# Refining a minibinder against a ribbon-helix-helix domain-containing protein

The target was a ribbon-helix-helix domain-containing protein from Gammaproteobacteria.

Target sequence: MKKTFKTRNAELAGIGRTSFRLEDTTWTALDMLAAKRGIRWQNWASEVLATQPDAPNRTALIRAALADELMAEQIHTIAESGSVEADSHHEIIGNGYWRLNDEQLQSELDGATIVTRDSSFAAFTLLTGYKDKSYGGSPFVIIQNELRGQLHLMIAPDVD

Starting binder: SRKFKSDKEIYLVAAAYIALIRFLKKYNPGFEIYIEKIKEKIRDIIKQANPETREKILSEIEEL

This is the structural model for those sequences.
Amino acid sequence: MKKTFKTRNAELAGIGRTSFRLEDTTWTALDMLAAKRGIRWQNWASEVLATQPDAPNRTALIRAALADELMAEQIHTIAESGSVEADSHHEIIGNGYWRLNDEQLQSELDGATIVTRDSSFAAFTLLTGYKDKSYGGSPFVIIQNELRGQLHLMIAPDVD
Amino acid sequence: SRKFKSDKEIYLVAAAYIALIRFLKKYNPGFEIYIEKIKEKIRDIIKQANPETREKILSEIEEL
Repeated sequence: MKKTFKTRNAELAGIGRTSFRLEDTTWTALDMLAAKRGIRWQNWASEVLATQPDAPNRTALIRAALADELMAEQIHTIAESGSVEADSHHEIIGNGYWRLNDEQLQSELDGATIVTRDSSFAAFTLLTGYKDKSYGGSPFVIIQNELRGQLHLMIAPDVD
Repeated sequence: SRKFKSDKEIYLVAAAYIALIRFLKKYNPGFEIYIEKIKEKIRDIIKQANPETREKILSEIEEL
């Protein structure tokens, strides 16, 4: 299968004049992501590059961030299809997941012991912890959306 | 530098990551690269656990 590539040049804030050569389909996905956020691709790229200004391969960073953001969007789509108006107090020992806005996220954080915070992904941070500090409580993970607040996801183990 | 209070705490964090893996597998088989990254994180945190806890968690990961 033959791939078509296109080169774009841009003046990027904090970086200067830069060029990228990516597949047409990659540019299409990037443009769609930027448009969904109401910004141009140059603004999106500037934000990504600012997270790792000393990265030795800028194109690789752009590709990784695009993949991470597409995964975050897919997780958000799953959360929306499965839970509208989800109760932020869903039982810790129950099965499931639910969406958190920023206020609900803060409420969950205030009521829990957060043990790990993993920011190695471009589009989200993983927070692990547990509720009810007595006897080690029920564990959970939160996917904190770093690109769009209000779209966090909390996941608890299936104890059954 | 010390992050974990006990092997119980390590087990709870591993259980949280396992729940995330199960969620990703249920809703999209295309998440395999991310699942492997999360398995690596579990392998890293259990280095602080006693051998029995570490082997139990490793066994659970291998079944995923």

All structures and binding outcomes described here were computational predictions, and none was measured.

## Step 1: L20F

L20, in the binder's first helix, rested against L126, V141 and I143 on the target's strands. Replacing it with phenylalanine was predicted to impair binding. The ring kept those partners and reached target I155 as well, but was probably too bulky to sit comfortably. The starting design remained the incumbent, the best so far.

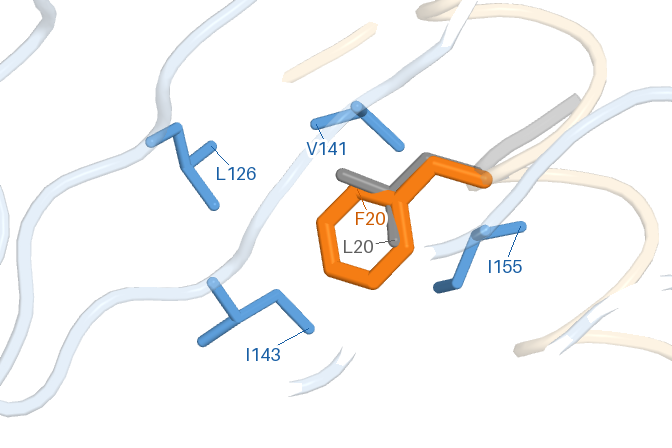
L20F near target L126, V141, I143 and I155, with the old side chain gray, the new one orange and target residues blue. Each close-up shows one of several predicted models, with close polar atoms joined by dashes; the text counts only contacts that most of the models share.

## Step 2: Y17N

Binder Y17, also in the first helix, lay against target T128 and hydrogen-bonded to T116. Asparagine gave a predicted loss and was dropped. It only grazed target T128 and V141, suggesting that a short polar side chain could not fill the ring's place.

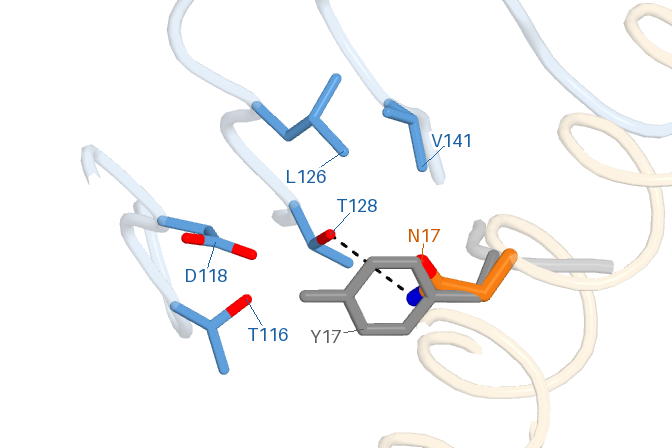
Y17N with target T116, T128 and V141.

## Step 3: E9Y

Early in the first helix, binder E9 touched target V115 and Y130 and hydrogen-bonded to the latter. Tyrosine was predicted to diminish binding sharply, so E9 stayed. No reliable pose emerged, leaving it unclear whether the missing carboxylate or the added bulk was responsible.

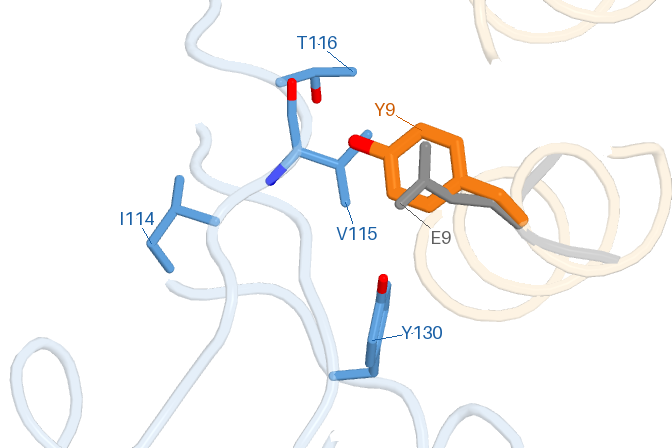
E9Y laid onto the earlier design's pose, near target V115 and Y130.

## Step 4: Y17T

Threonine took the place of binder Y17, the partner of target T116 and T128. The predicted loss was large, and the variant, which could not be placed confidently, was discarded. Like asparagine, threonine probably lacked the necessary reach, and its branching near the backbone also suits helices poorly.

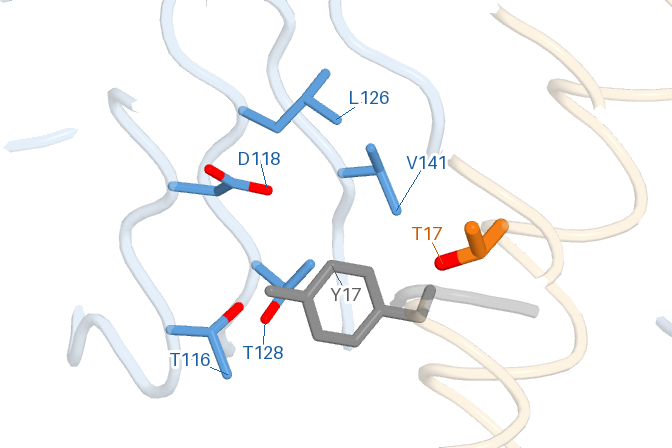
Y17T with target T116 and T128.

## Step 5: Y34H

Y34, in the binder's second helix, contacted target D68, M71 and F121, hydrogen-bonding to both the side chain and backbone of D68. Histidine was predicted to improve binding, and this design became the incumbent. H34 retained a hydrogen bond to D68 and nestled among target A67, M71, F121 and F124. The smaller ring probably fitted this largely nonpolar site better while still offering the aspartate a polar partner.

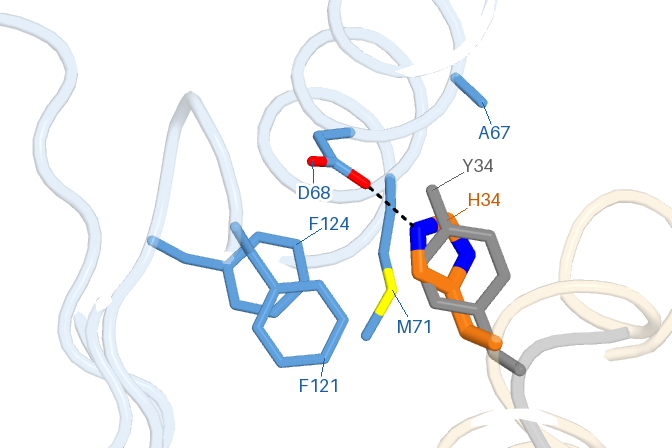
Y34H with target A67, D68, M71, F121 and F124.

## Step 6: F23Y

Binder F23, in the first helix, sat among target I78, Y97, L153 and I155. Tyrosine brought a large predicted loss and was rejected. The binder adopted a different pose, with Y23 against target F124, I143 and L153 and hydrogen-bonded to N145. The original hydrophobic site probably accommodated the added hydroxyl poorly.

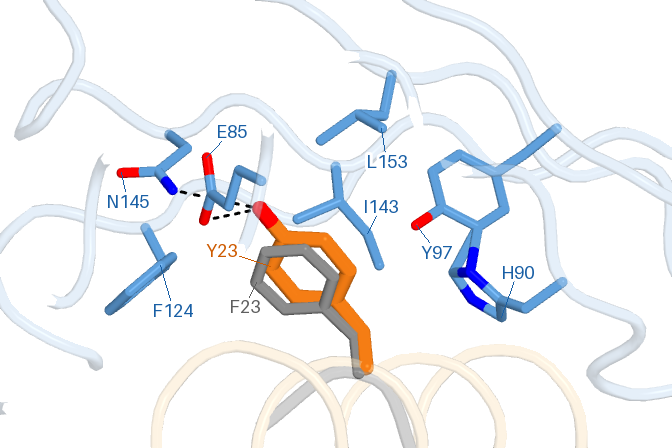
F23Y with the old binder laid onto the new pose, near target Y97, F124, I143, N145 and L153.

## Step 7: Y11L

Y11, in the binder's first helix, had no consistent contact with the target. Leucine was predicted to impair binding severely, so Y11 was kept. L11 made no lasting contact either, yet the pose shifted and binder E9 lost its hydrogen bond to target Y130. The contacts at position 11 did not explain this.

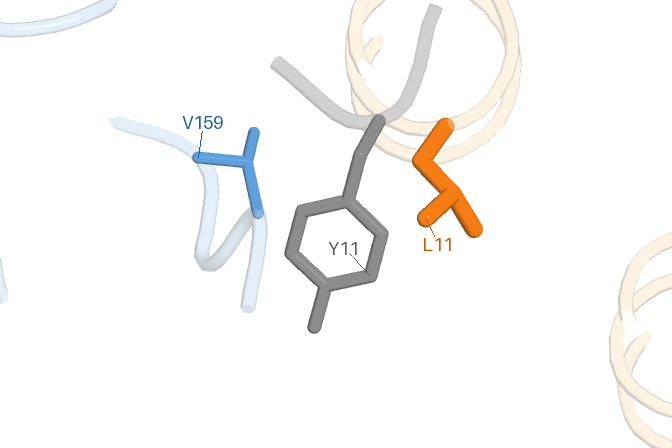
Y11L with target V159.

## Step 8: L20F

Phenylalanine again replaced binder L20, now in a design carrying H34, where the leucine touched target L126, V141 and I143. A predicted loss followed, and the incumbent stood. This time the ring met L126 and I143 but missed V141, again suggesting a poorer fit than leucine's.

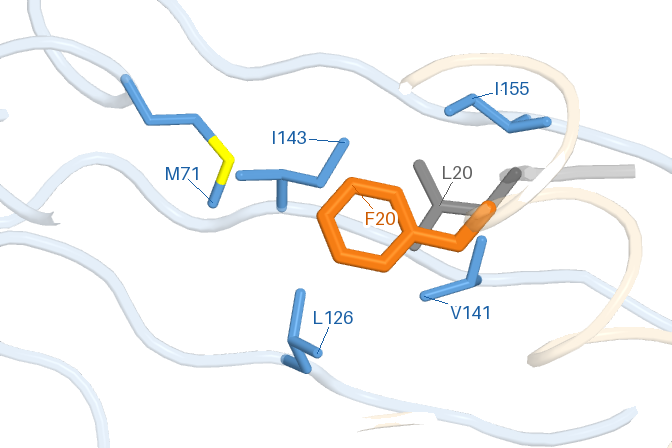
L20F with target L126, V141 and I143.

## Step 9: A16G

A16, midway along the binder's first helix, lay against target F140. Glycine was predicted to diminish binding greatly and was not adopted. It merely brushed target L126, T128 and V141, the pose moved, and binder E9 parted from target Y130. Losing the methyl group probably removed a snug contact and loosened the helix.

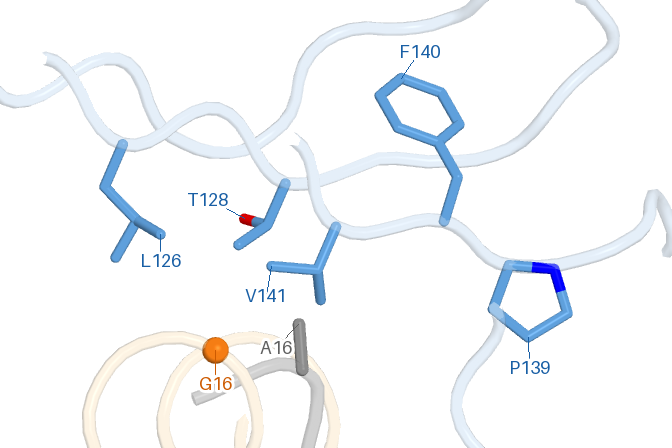
A16G with target L126, T128, F140 and V141.

## Step 10: L12K

Binder L12, in the first helix, leaned on target Y130 and P139. With lysine came a predicted gain, and the replacement joined H34 in the new incumbent. K12 kept both contacts and hydrogen-bonded to the backbone of G137 in a target loop, while binder A16 picked up target V141. Lysine's hydrocarbon stem probably stood in for leucine, with its amino tip adding a polar anchor.

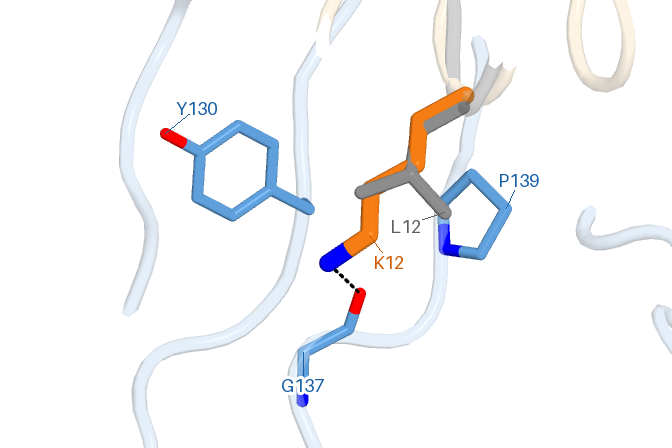
L12K with target Y130, G137 and P139.

## Step 11: L20T

Binder L20, seated on target L126, V141 and I143, was changed to threonine. The result was a large predicted loss, so leucine remained. T20 made only a glancing contact with V141 and was probably too short and polar for this patch. With phenylalanine also disfavored, the site appeared to need a medium-sized hydrophobic side chain.

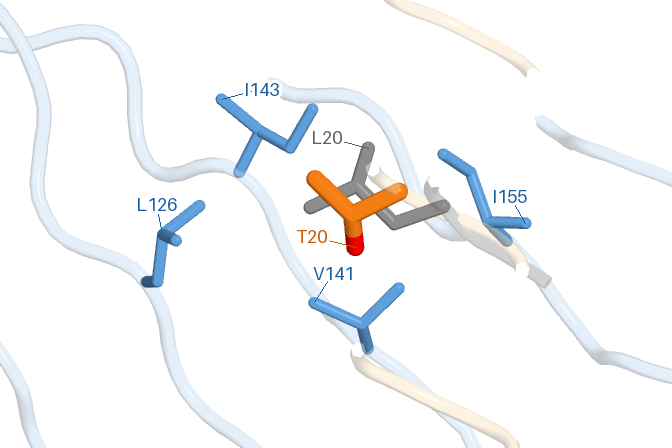
L20T with target L126, V141 and I143.

## Step 12: K37R

K37, in the binder's second helix, lay against target F121. Arginine left predicted binding about the same and was not carried forward. R37 kept F121, formed a salt bridge with target D68 and hydrogen-bonded to the side chain and backbone of S120. Such bonds may only have repaid the cost of shedding water and immobilizing a flexible side chain.

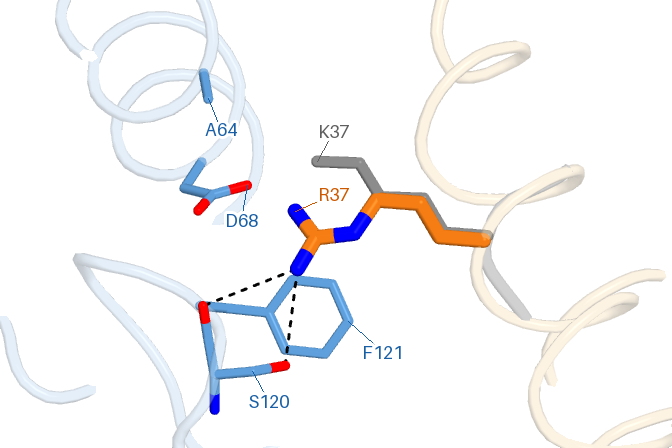
K37R with target D68, S120 and F121.

## Step 13: Y27N

Late in the first helix, binder Y27 touched target I78 and Y97. Predicted binding was essentially unchanged with asparagine, and the incumbent stayed. N27 held on to I78 alone, suggesting that the ring's contact with Y97 contributed little.

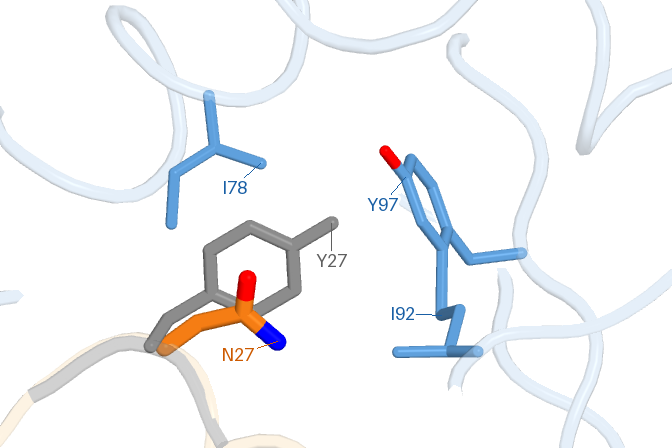
Y27N with target I78 and Y97.

## Step 14: K41R

Binder K41, in the second helix, touched target D118 and F121, forming a salt bridge with D118 and a hydrogen bond with S120. Arginine made little predicted difference, so lysine was retained. R41 kept the contact and salt bridge with D118 but lost the others, suggesting that the charge pairing mattered most.

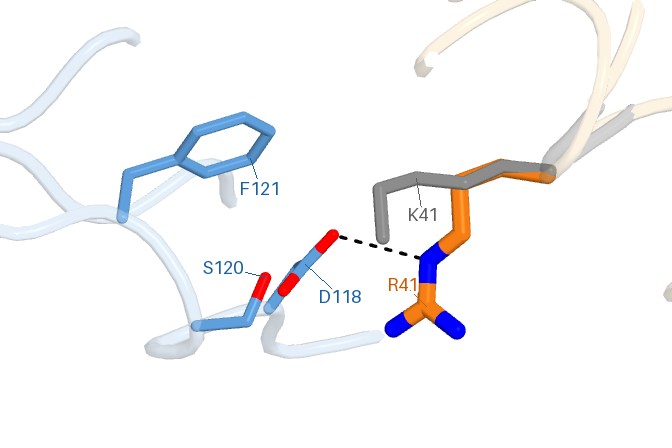
K41R with target D118, S120 and F121.

## Step 15: K12I

Isoleucine replaced binder K12, which contacted target Y130 and P139 and hydrogen-bonded to the G137 backbone. This was predicted to impair binding greatly, and K12 stayed. I12 still touched Y130 and P139 but could not make the hydrogen bond, and binder E9 lost its hold on Y130. Beyond lacking lysine's tip, isoleucine branches close to the backbone and may have disturbed the neighboring fit.

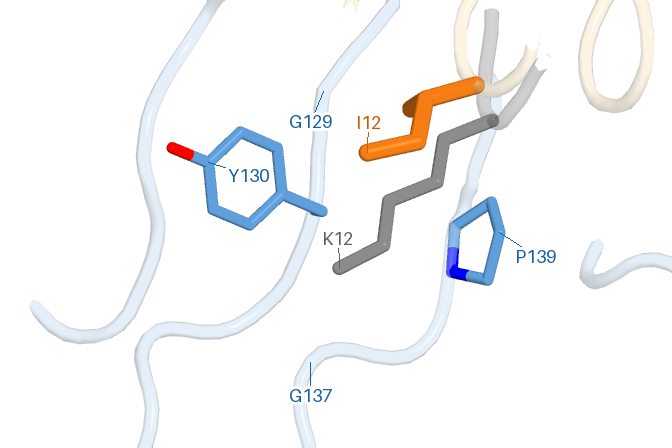
K12I with target Y130, G137 and P139.

## Step 16: A16F

Binder A16, by now against both F140 and V141 of the target, was exchanged for phenylalanine. A large predicted loss ruled the variant out. No dependable pose was found, plausibly because the ring had no room between the helix and the target's strand. Together with glycine, this pointed to a space suited to a methyl group.

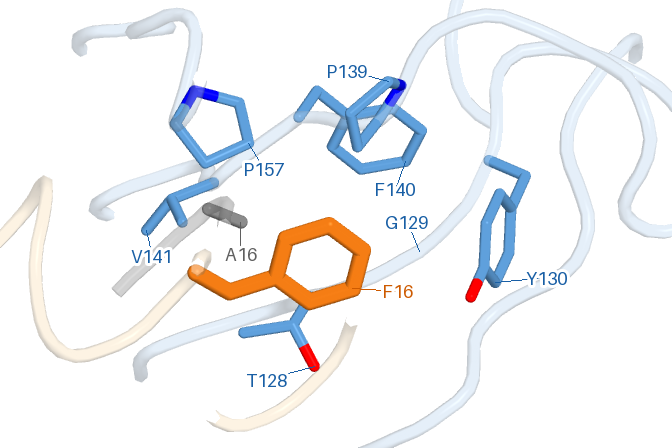
A16F with target F140 and V141.

## Step 17: F23Y

Tyrosine was tried at binder position 23 in the design carrying K12 and H34, where F23 contacted target I75, I78, Y97, L153 and I155. It was predicted to diminish binding sharply and was set aside. Y23 stayed in the site but lost I78, and binder H34 lost target F124. The hydroxyl found no hydrogen-bond partner on the target, which probably made it costly to bury.

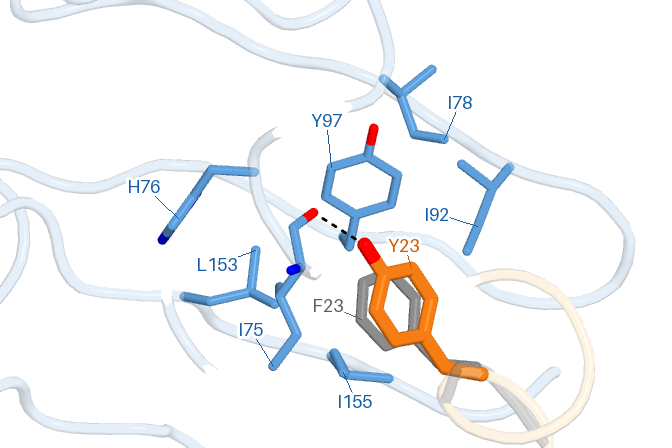
F23Y with target I75, I78, Y97, L153 and I155.

## Step 18: H34V

Binder H34 sat among target A67, M71, F121 and F124 and hydrogen-bonded to D68. Valine produced a large predicted loss, leaving histidine in place. V34 touched A67, M71 and F121 but reached neither F124 nor D68. Hydrophobic contact alone seemed insufficient here, since both tyrosine and histidine had offered a ring and a bond to the aspartate.

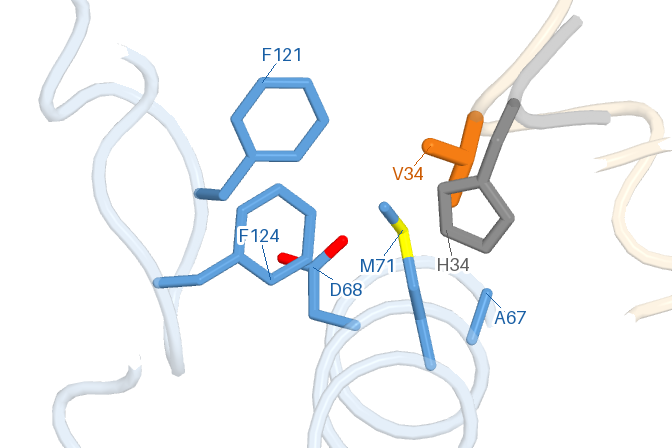
H34V with target A67, D68, M71, F121 and F124.

## Step 19: V13Y

V13, in the binder's first helix, rested on target V115 and T128. Tyrosine was predicted to impair binding severely, and the incumbent held. Y13 kept both partners and added a hydrogen bond to target T116, but binder F4, E9 and A16 lost contact with target T116, V115 and V141, respectively. The large ring probably wedged its neighbors away from the surface.

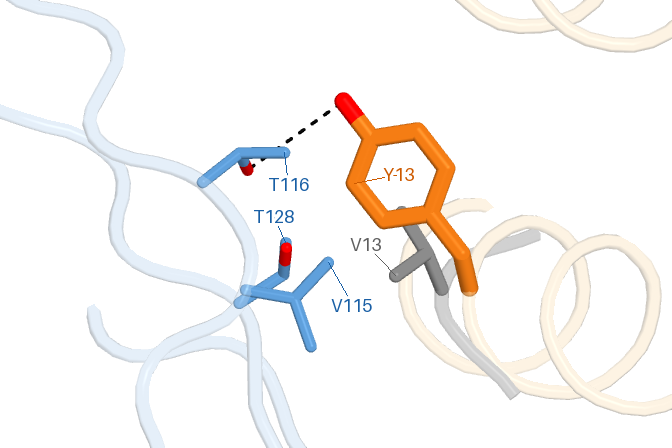
V13Y with target V115, T116 and T128.

## The resulting design: L12K/Y34H

The best design carried L12K/Y34H. It had a confidently modelled interface and showed a large predicted gain over the starting binder.

Final binder: SRKFKSDKEIYKVAAAYIALIRFLKKYNPGFEIHIEKIKEKIRDIIKQANPETREKILSEIEEL

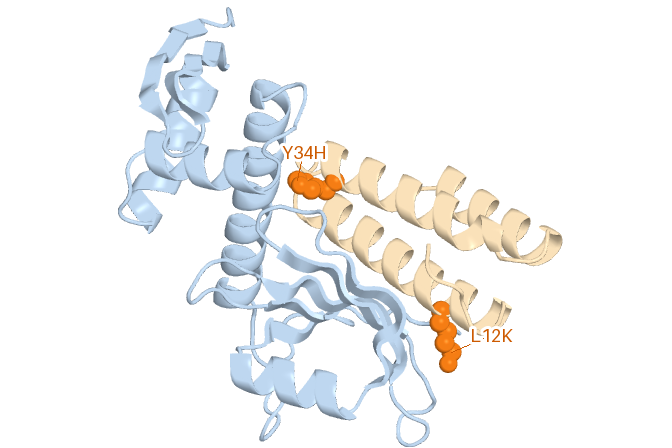
The whole final complex, with the target pale blue, the binder pale orange and the side chains that differ from the start as orange spheres.

## What this target wants from a binder

The predictions favored a first helix fitted closely to the target's strands. At its core were a small alanine at binder position 16 against target F140 and V141, a medium-sized leucine at 20 on L126, V141 and I143, and a phenylalanine at 23 among I75, I78, Y97, L153 and I155. Compact binder V13 and long, aromatic Y17 flanked this core at target T128.

Polar groups were favored where they complemented packing: binder E9 at target Y130, K12 at the G137 backbone and, in the second helix, H34 at D68. Binder position 41 accepted either lysine or arginine opposite target D118, while 37 tolerated arginine and 27 asparagine.

The predictions argued against large rings at binder positions 9, 13, 16 and 20, smaller side chains at 16, 17 and 20, a hydroxyl on the ring at 23, and branched nonpolar replacements for K12 or H34. They also favored keeping Y11 despite its lack of steady target contact. Extra hydrogen bonds alone did not ensure a predicted gain; those in the favored replacements came with the surrounding fit preserved.